How can a small protein hold a surface where charged side chains on a sheet lie right beside a greasy patch between strand and helix? Burying the patch is favorable, but charges stripped of water generally need new partners. That was the problem posed by our target, a bacterial HicA family toxin from a type II toxin-antitoxin system. Every structure here was predicted, and every binding outcome was computed from those models rather than measured.

The target sequence: MKLLEQAGAVFDREGRGDHIIYKREVGGKLLKAPVLESKKELPPEYSLMVFKQLGITDDEINKLVSP

The starting minibinder, our first running best: QSLKAILNELKPKAKADLDAQVASLPKSKAKKAEKLFDKAMKKLLKQAVKKGVNTEEGAEDFKLYPDFDPEDESLLLYVKPKKDPSKMIFVQVQ

## Mutant 1

We begin with D to E at position 67 and K to R at position 80. The predicted verdict: about neutral for binding. On the binder's first strand, E67 gave up a salt bridge to target R13 and gained a hydrogen bond to H19. On the second, R80 traded packing against target H19 for a salt bridge to D18. These exchanges may have cancelled out, and the starting design stayed.

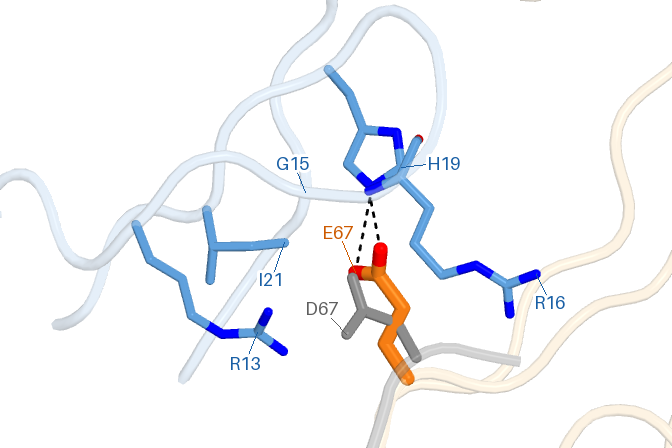
D to E at position 67, with the old side chain gray, the new one orange, and target residues including R13, R16 and H19 blue. Throughout, dashed lines are the polar contacts of just the one model drawn; the text follows the consensus of the predictions, so the two can differ.

## Mutant 2

As for L to W at position 76 with K to I at position 80, this binder was predicted to bind more loosely. L76 had rested against target I21, K32 and P34, and K80 against H19. Tryptophan may have been too bulky, but the mutant could not be placed reliably, so that remained a guess.

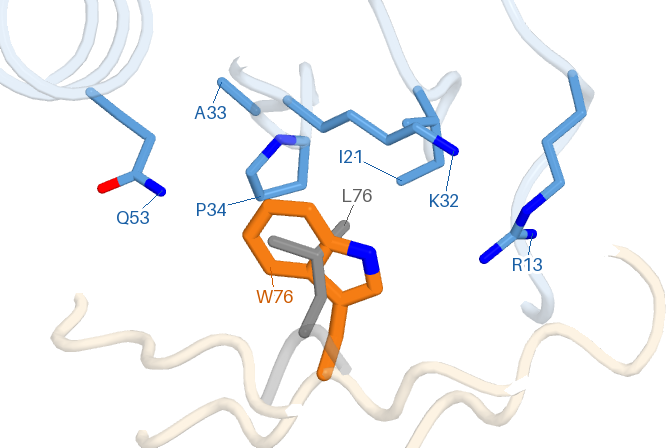
L to W at position 76, near target I21, K32 and P34.

## Mutant 3

The mutant with M to Y at position 88 showed better predicted binding. The loop methionine had touched target H19, P34 and Y46. Tyrosine lay against L36 and Y46 and hydrogen-bonded to H19, suggesting that a ring with a polar tip suited this partly greasy site. It became the running best.

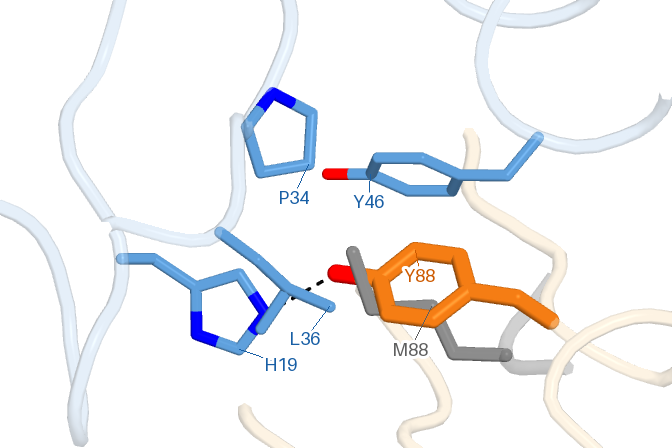
M to Y at position 88, with target H19, P34, L36 and Y46.

## Mutant 4

Next came Y to P at position 78, Q to N at position 92 and Q to T at position 94. The computed verdict: destabilizing for binding. Proline, a poor strand former, kept only target H19 among the tyrosine's partners. The shorter N92 lost hydrogen bonds to target Q53 and the backbone of L30 and K32. Either loss could have mattered, whereas position 94 had hardly been involved.

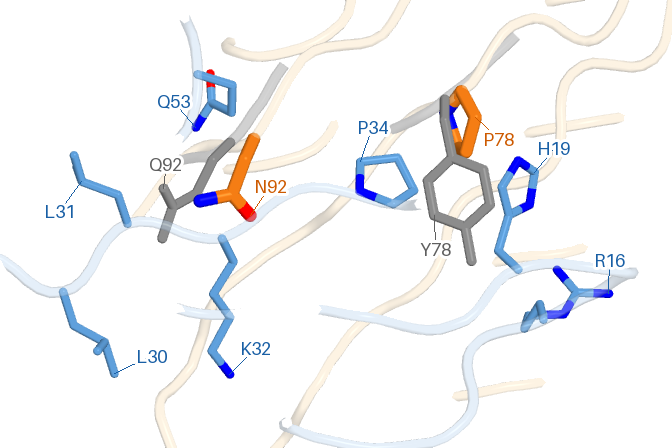
Y to P at position 78 and Q to N at position 92, with target H19, L30, K32, P34 and Q53.

## Mutant 5

With S to D at position 74 and S to K at position 86, the binder was expected to hold more tightly. Both serines had only grazed the target. Now D74, on the second strand, formed a salt bridge with target K32, while K86, in a loop, leaned on E45. Better charge matching was a plausible reason, and both changes were carried forward.

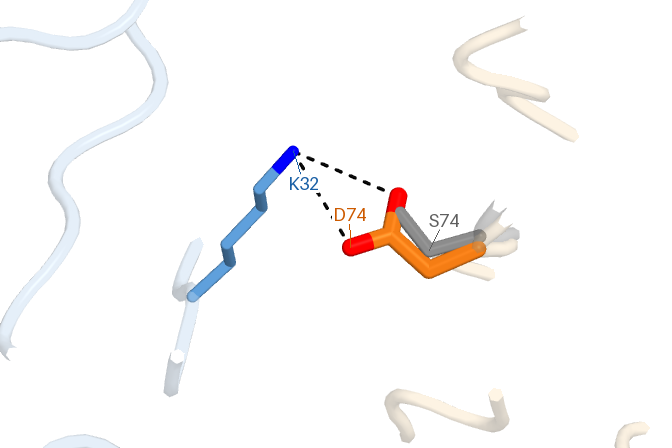
S to D at position 74, beside target K32.

## Mutant 6

The mutant combining P to I at position 66, D to R at position 72 and Q to M at position 92 showed far poorer predicted binding. I66 lost a backbone hydrogen bond to target R16. R72 paired with target D12, but faced the positive K23 and K32, the latter formerly a salt-bridge partner. M92 lacked the glutamine's hydrogen bonds. Blame could not be divided among them.

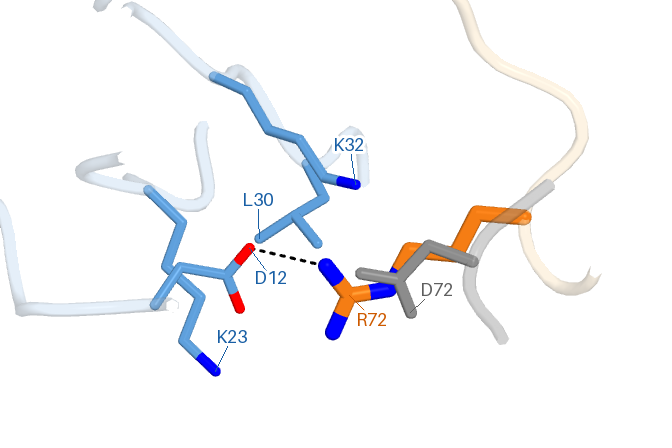
D to R at position 72, with target D12, K23 and K32.

## Mutant 7

Here the changes were K to M at position 51, V to I at position 79 and K to V at position 80. The modelled verdict: stabilizing for binding. On the binder's second helix, K51 had made no lasting contact, whereas methionine settled against target E45, Y46 and M49. I79 stayed out of the interface, and V80 largely withdrew from it. Covering the target helix with a flexible, nonpolar chain seemed the likeliest benefit, though it was never tested alone. All three changes were kept.

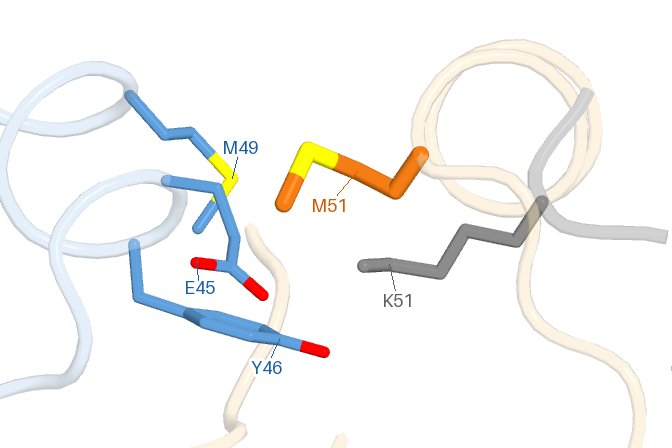
K to M at position 51, with the old binder overlaid on the new pose beside target E45, Y46 and M49.

## Mutant 8

As for K to P at position 87, the prediction was looser binding. This loop residue kept target Y46 and exchanged P43 for H19. Elsewhere, binder M51 lost target E45 and Y46, so a stiffer loop may have disturbed the packing between the helices.

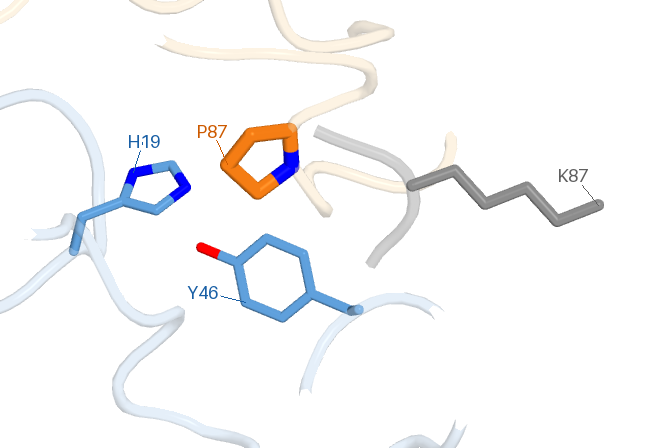
K to P at position 87, with the old binder overlaid on the new pose beside target H19 and Y46.

## Mutant 9

The mutant with D to M at position 69 showed poorer computed binding. The first-strand aspartate had formed salt bridges with target R13 and K32, despite sitting near the negative D12. Methionine merely rested against R13, perhaps too greasy for such charged surroundings.

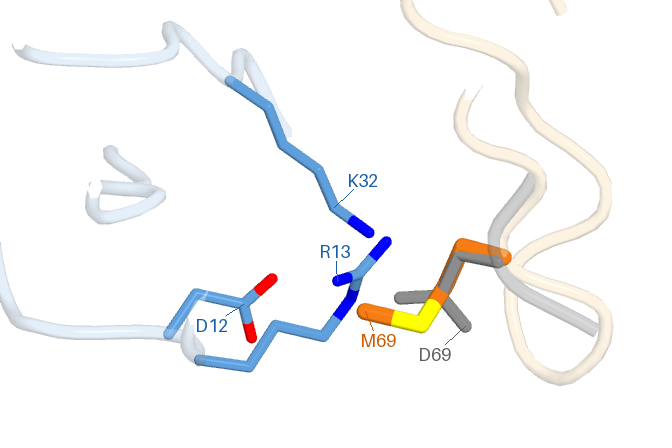
D to M at position 69, with target D12, R13 and K32.

## Mutant 10

Then came V to I at position 53. The predicted verdict: roughly neutral for binding. This loop position went from no stable contact to just brushing target Y46, and the running best kept its valine.

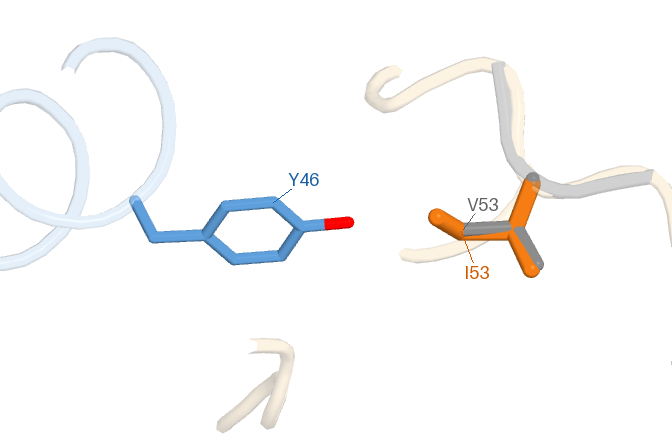
V to I at position 53, near target Y46.

## Mutant 11

Given M to H at position 51, D to W at position 69 and K to V at position 87, the binder was modelled as binding far more loosely. H51 and V87 both let go of the target helix, and W69 replaced two salt bridges with packing against target R13. Losses in separate regions probably added up.

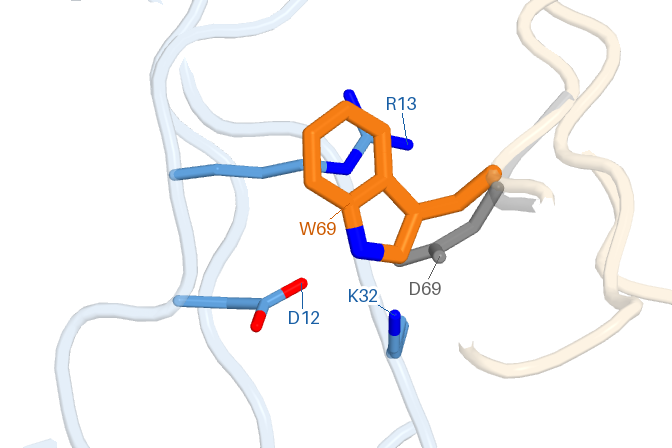
D to W at position 69, with target D12, R13 and K32.

## Mutant 12

The mutant carrying D to E at position 17, D to V at position 74 and L to T at position 76 showed much poorer predicted binding. The aspartates had paired with target R16 and K32, and the leucine had covered I21, K32 and P34. No trustworthy arrangement emerged, so new contacts could not explain the result.

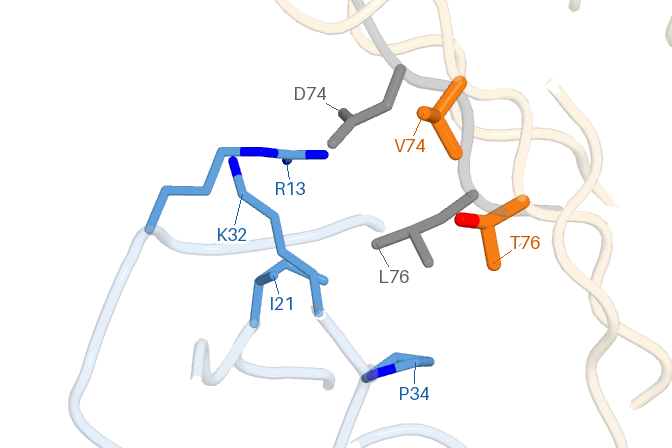
L to T at position 76 and D to V at position 74, near target I21, K32 and P34.

## Mutant 13

The next changes were Q to E at position 47, M to E at position 51 and Y to K at position 88. The computed verdict: strongly destabilizing for binding. Neither glutamate held the target helix, possibly because charge was unwelcome beside its M49 and acidic E45. K88 reached target H19 and Y46, but lost the hydrogen bonds that tyrosine had by then made to the backbone of P34 and L36.

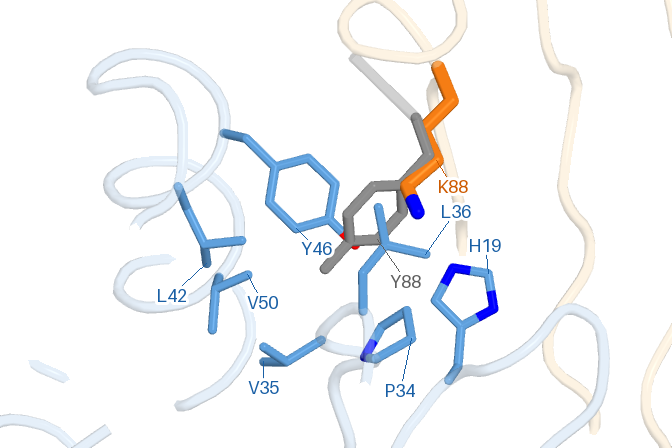
Y to K at position 88, with target H19, P34, L36 and Y46.

## Mutant 14

With Y to M at position 65 and F to Y at position 90, the binder was predicted to hold far more loosely. M65 kept target R16 but lost G17. On the third strand, Y90 retained the phenylalanine's partners and added hydrogen bonds to the backbone of target M49 and V50. The contacts did not explain so large a drop, although burying a hydroxyl there might have been costly.

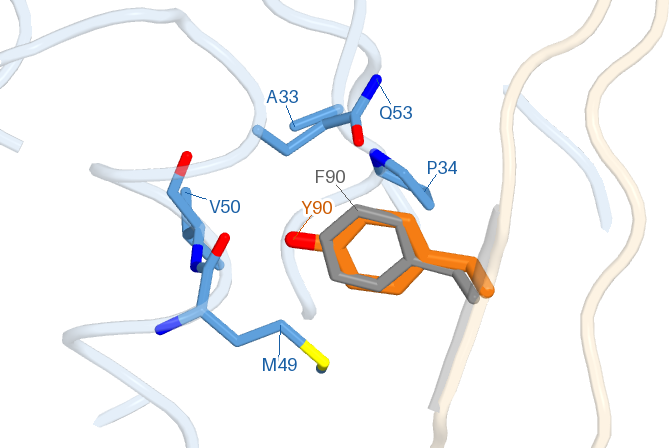
F to Y at position 90, with target A33, P34, M49, V50 and Q53.

## Mutant 15

The mutant with D to N at position 69, E to K at position 71 and I to V at position 89 showed better predicted binding. N69 lay against target R13, giving up its salt bridges but also the repulsion from D12. K71 made no lasting contact, and V89 eased away from target M49. Perhaps asparagine removed the charge while staying polar, unlike methionine, but the contacts offered no clear explanation. All three changes were kept.

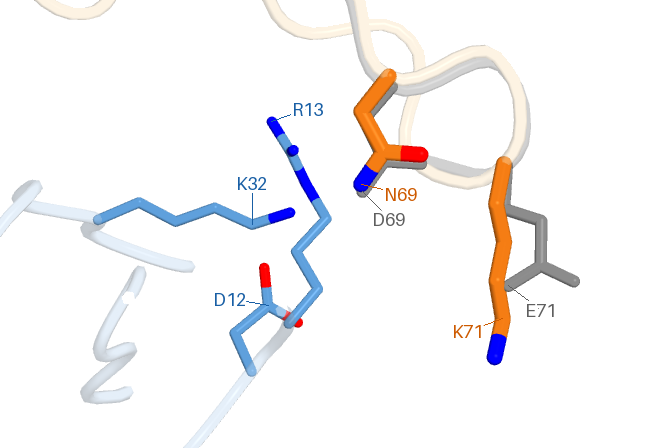
D to N at position 69 and E to K at position 71, with target D12, R13 and K32.

## Mutant 16

Here the change was Y to N at position 78. The modelled verdict: destabilizing for binding. The ring had covered target H19 and P34, which the smaller asparagine scarcely reached, suggesting that this strand position needed a broad surface.

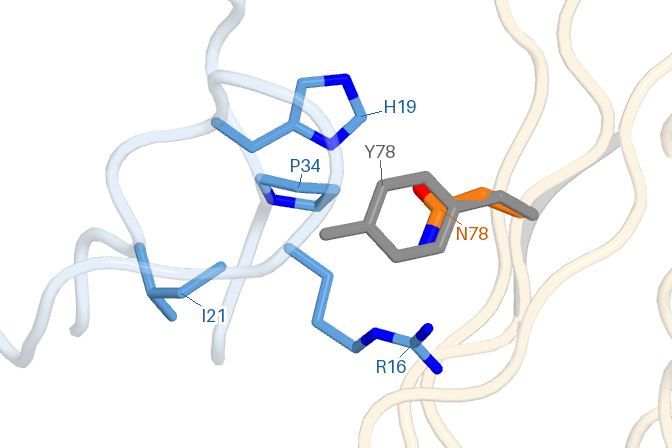
Y to N at position 78, with target R16, H19, I21 and P34.

## What the predictions favored

The best design overall was mutant 15, which inherited the changes of mutants 3, 5 and 7 and was predicted to bind far better than the start.

Its sequence: QSLKAILNELKPKAKADLDAQVASLPKSKAKKAEKLFDKAMKKLLKQAVKMGVNTEEGAEDFKLYPDFNPKDEDLLLYIVPKKDPKKYVFVQVQ

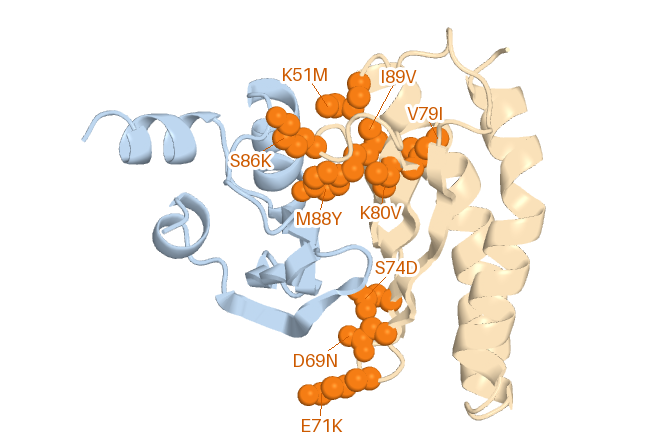
The final complex, with the target pale blue, the binder pale orange and side chains that differ from the start as orange spheres.

So what did this target want? On its greasy patch, the predictions favored binder M51 against the helix, and aromatic rings at Y78, Y88 and F90 around target P34. Of these, only positions 78 and 88 were tested alone.

On its polar side, the favored design placed D17 by target R16, D67 by R13, and D72 and D74 by K32. It had a small polar residue at position 69, leucine at 76 against target I21, and Q92 long enough to reach the target backbone.

The predictions argued against proline at binder position 87, a small residue at 78 and a greasy one at 69. More tentatively, since these came with other changes, they also disfavored positive charge at 72, charge at 51 or 88, replacing L76 or Q92, and a hydroxyl on the ring at 90.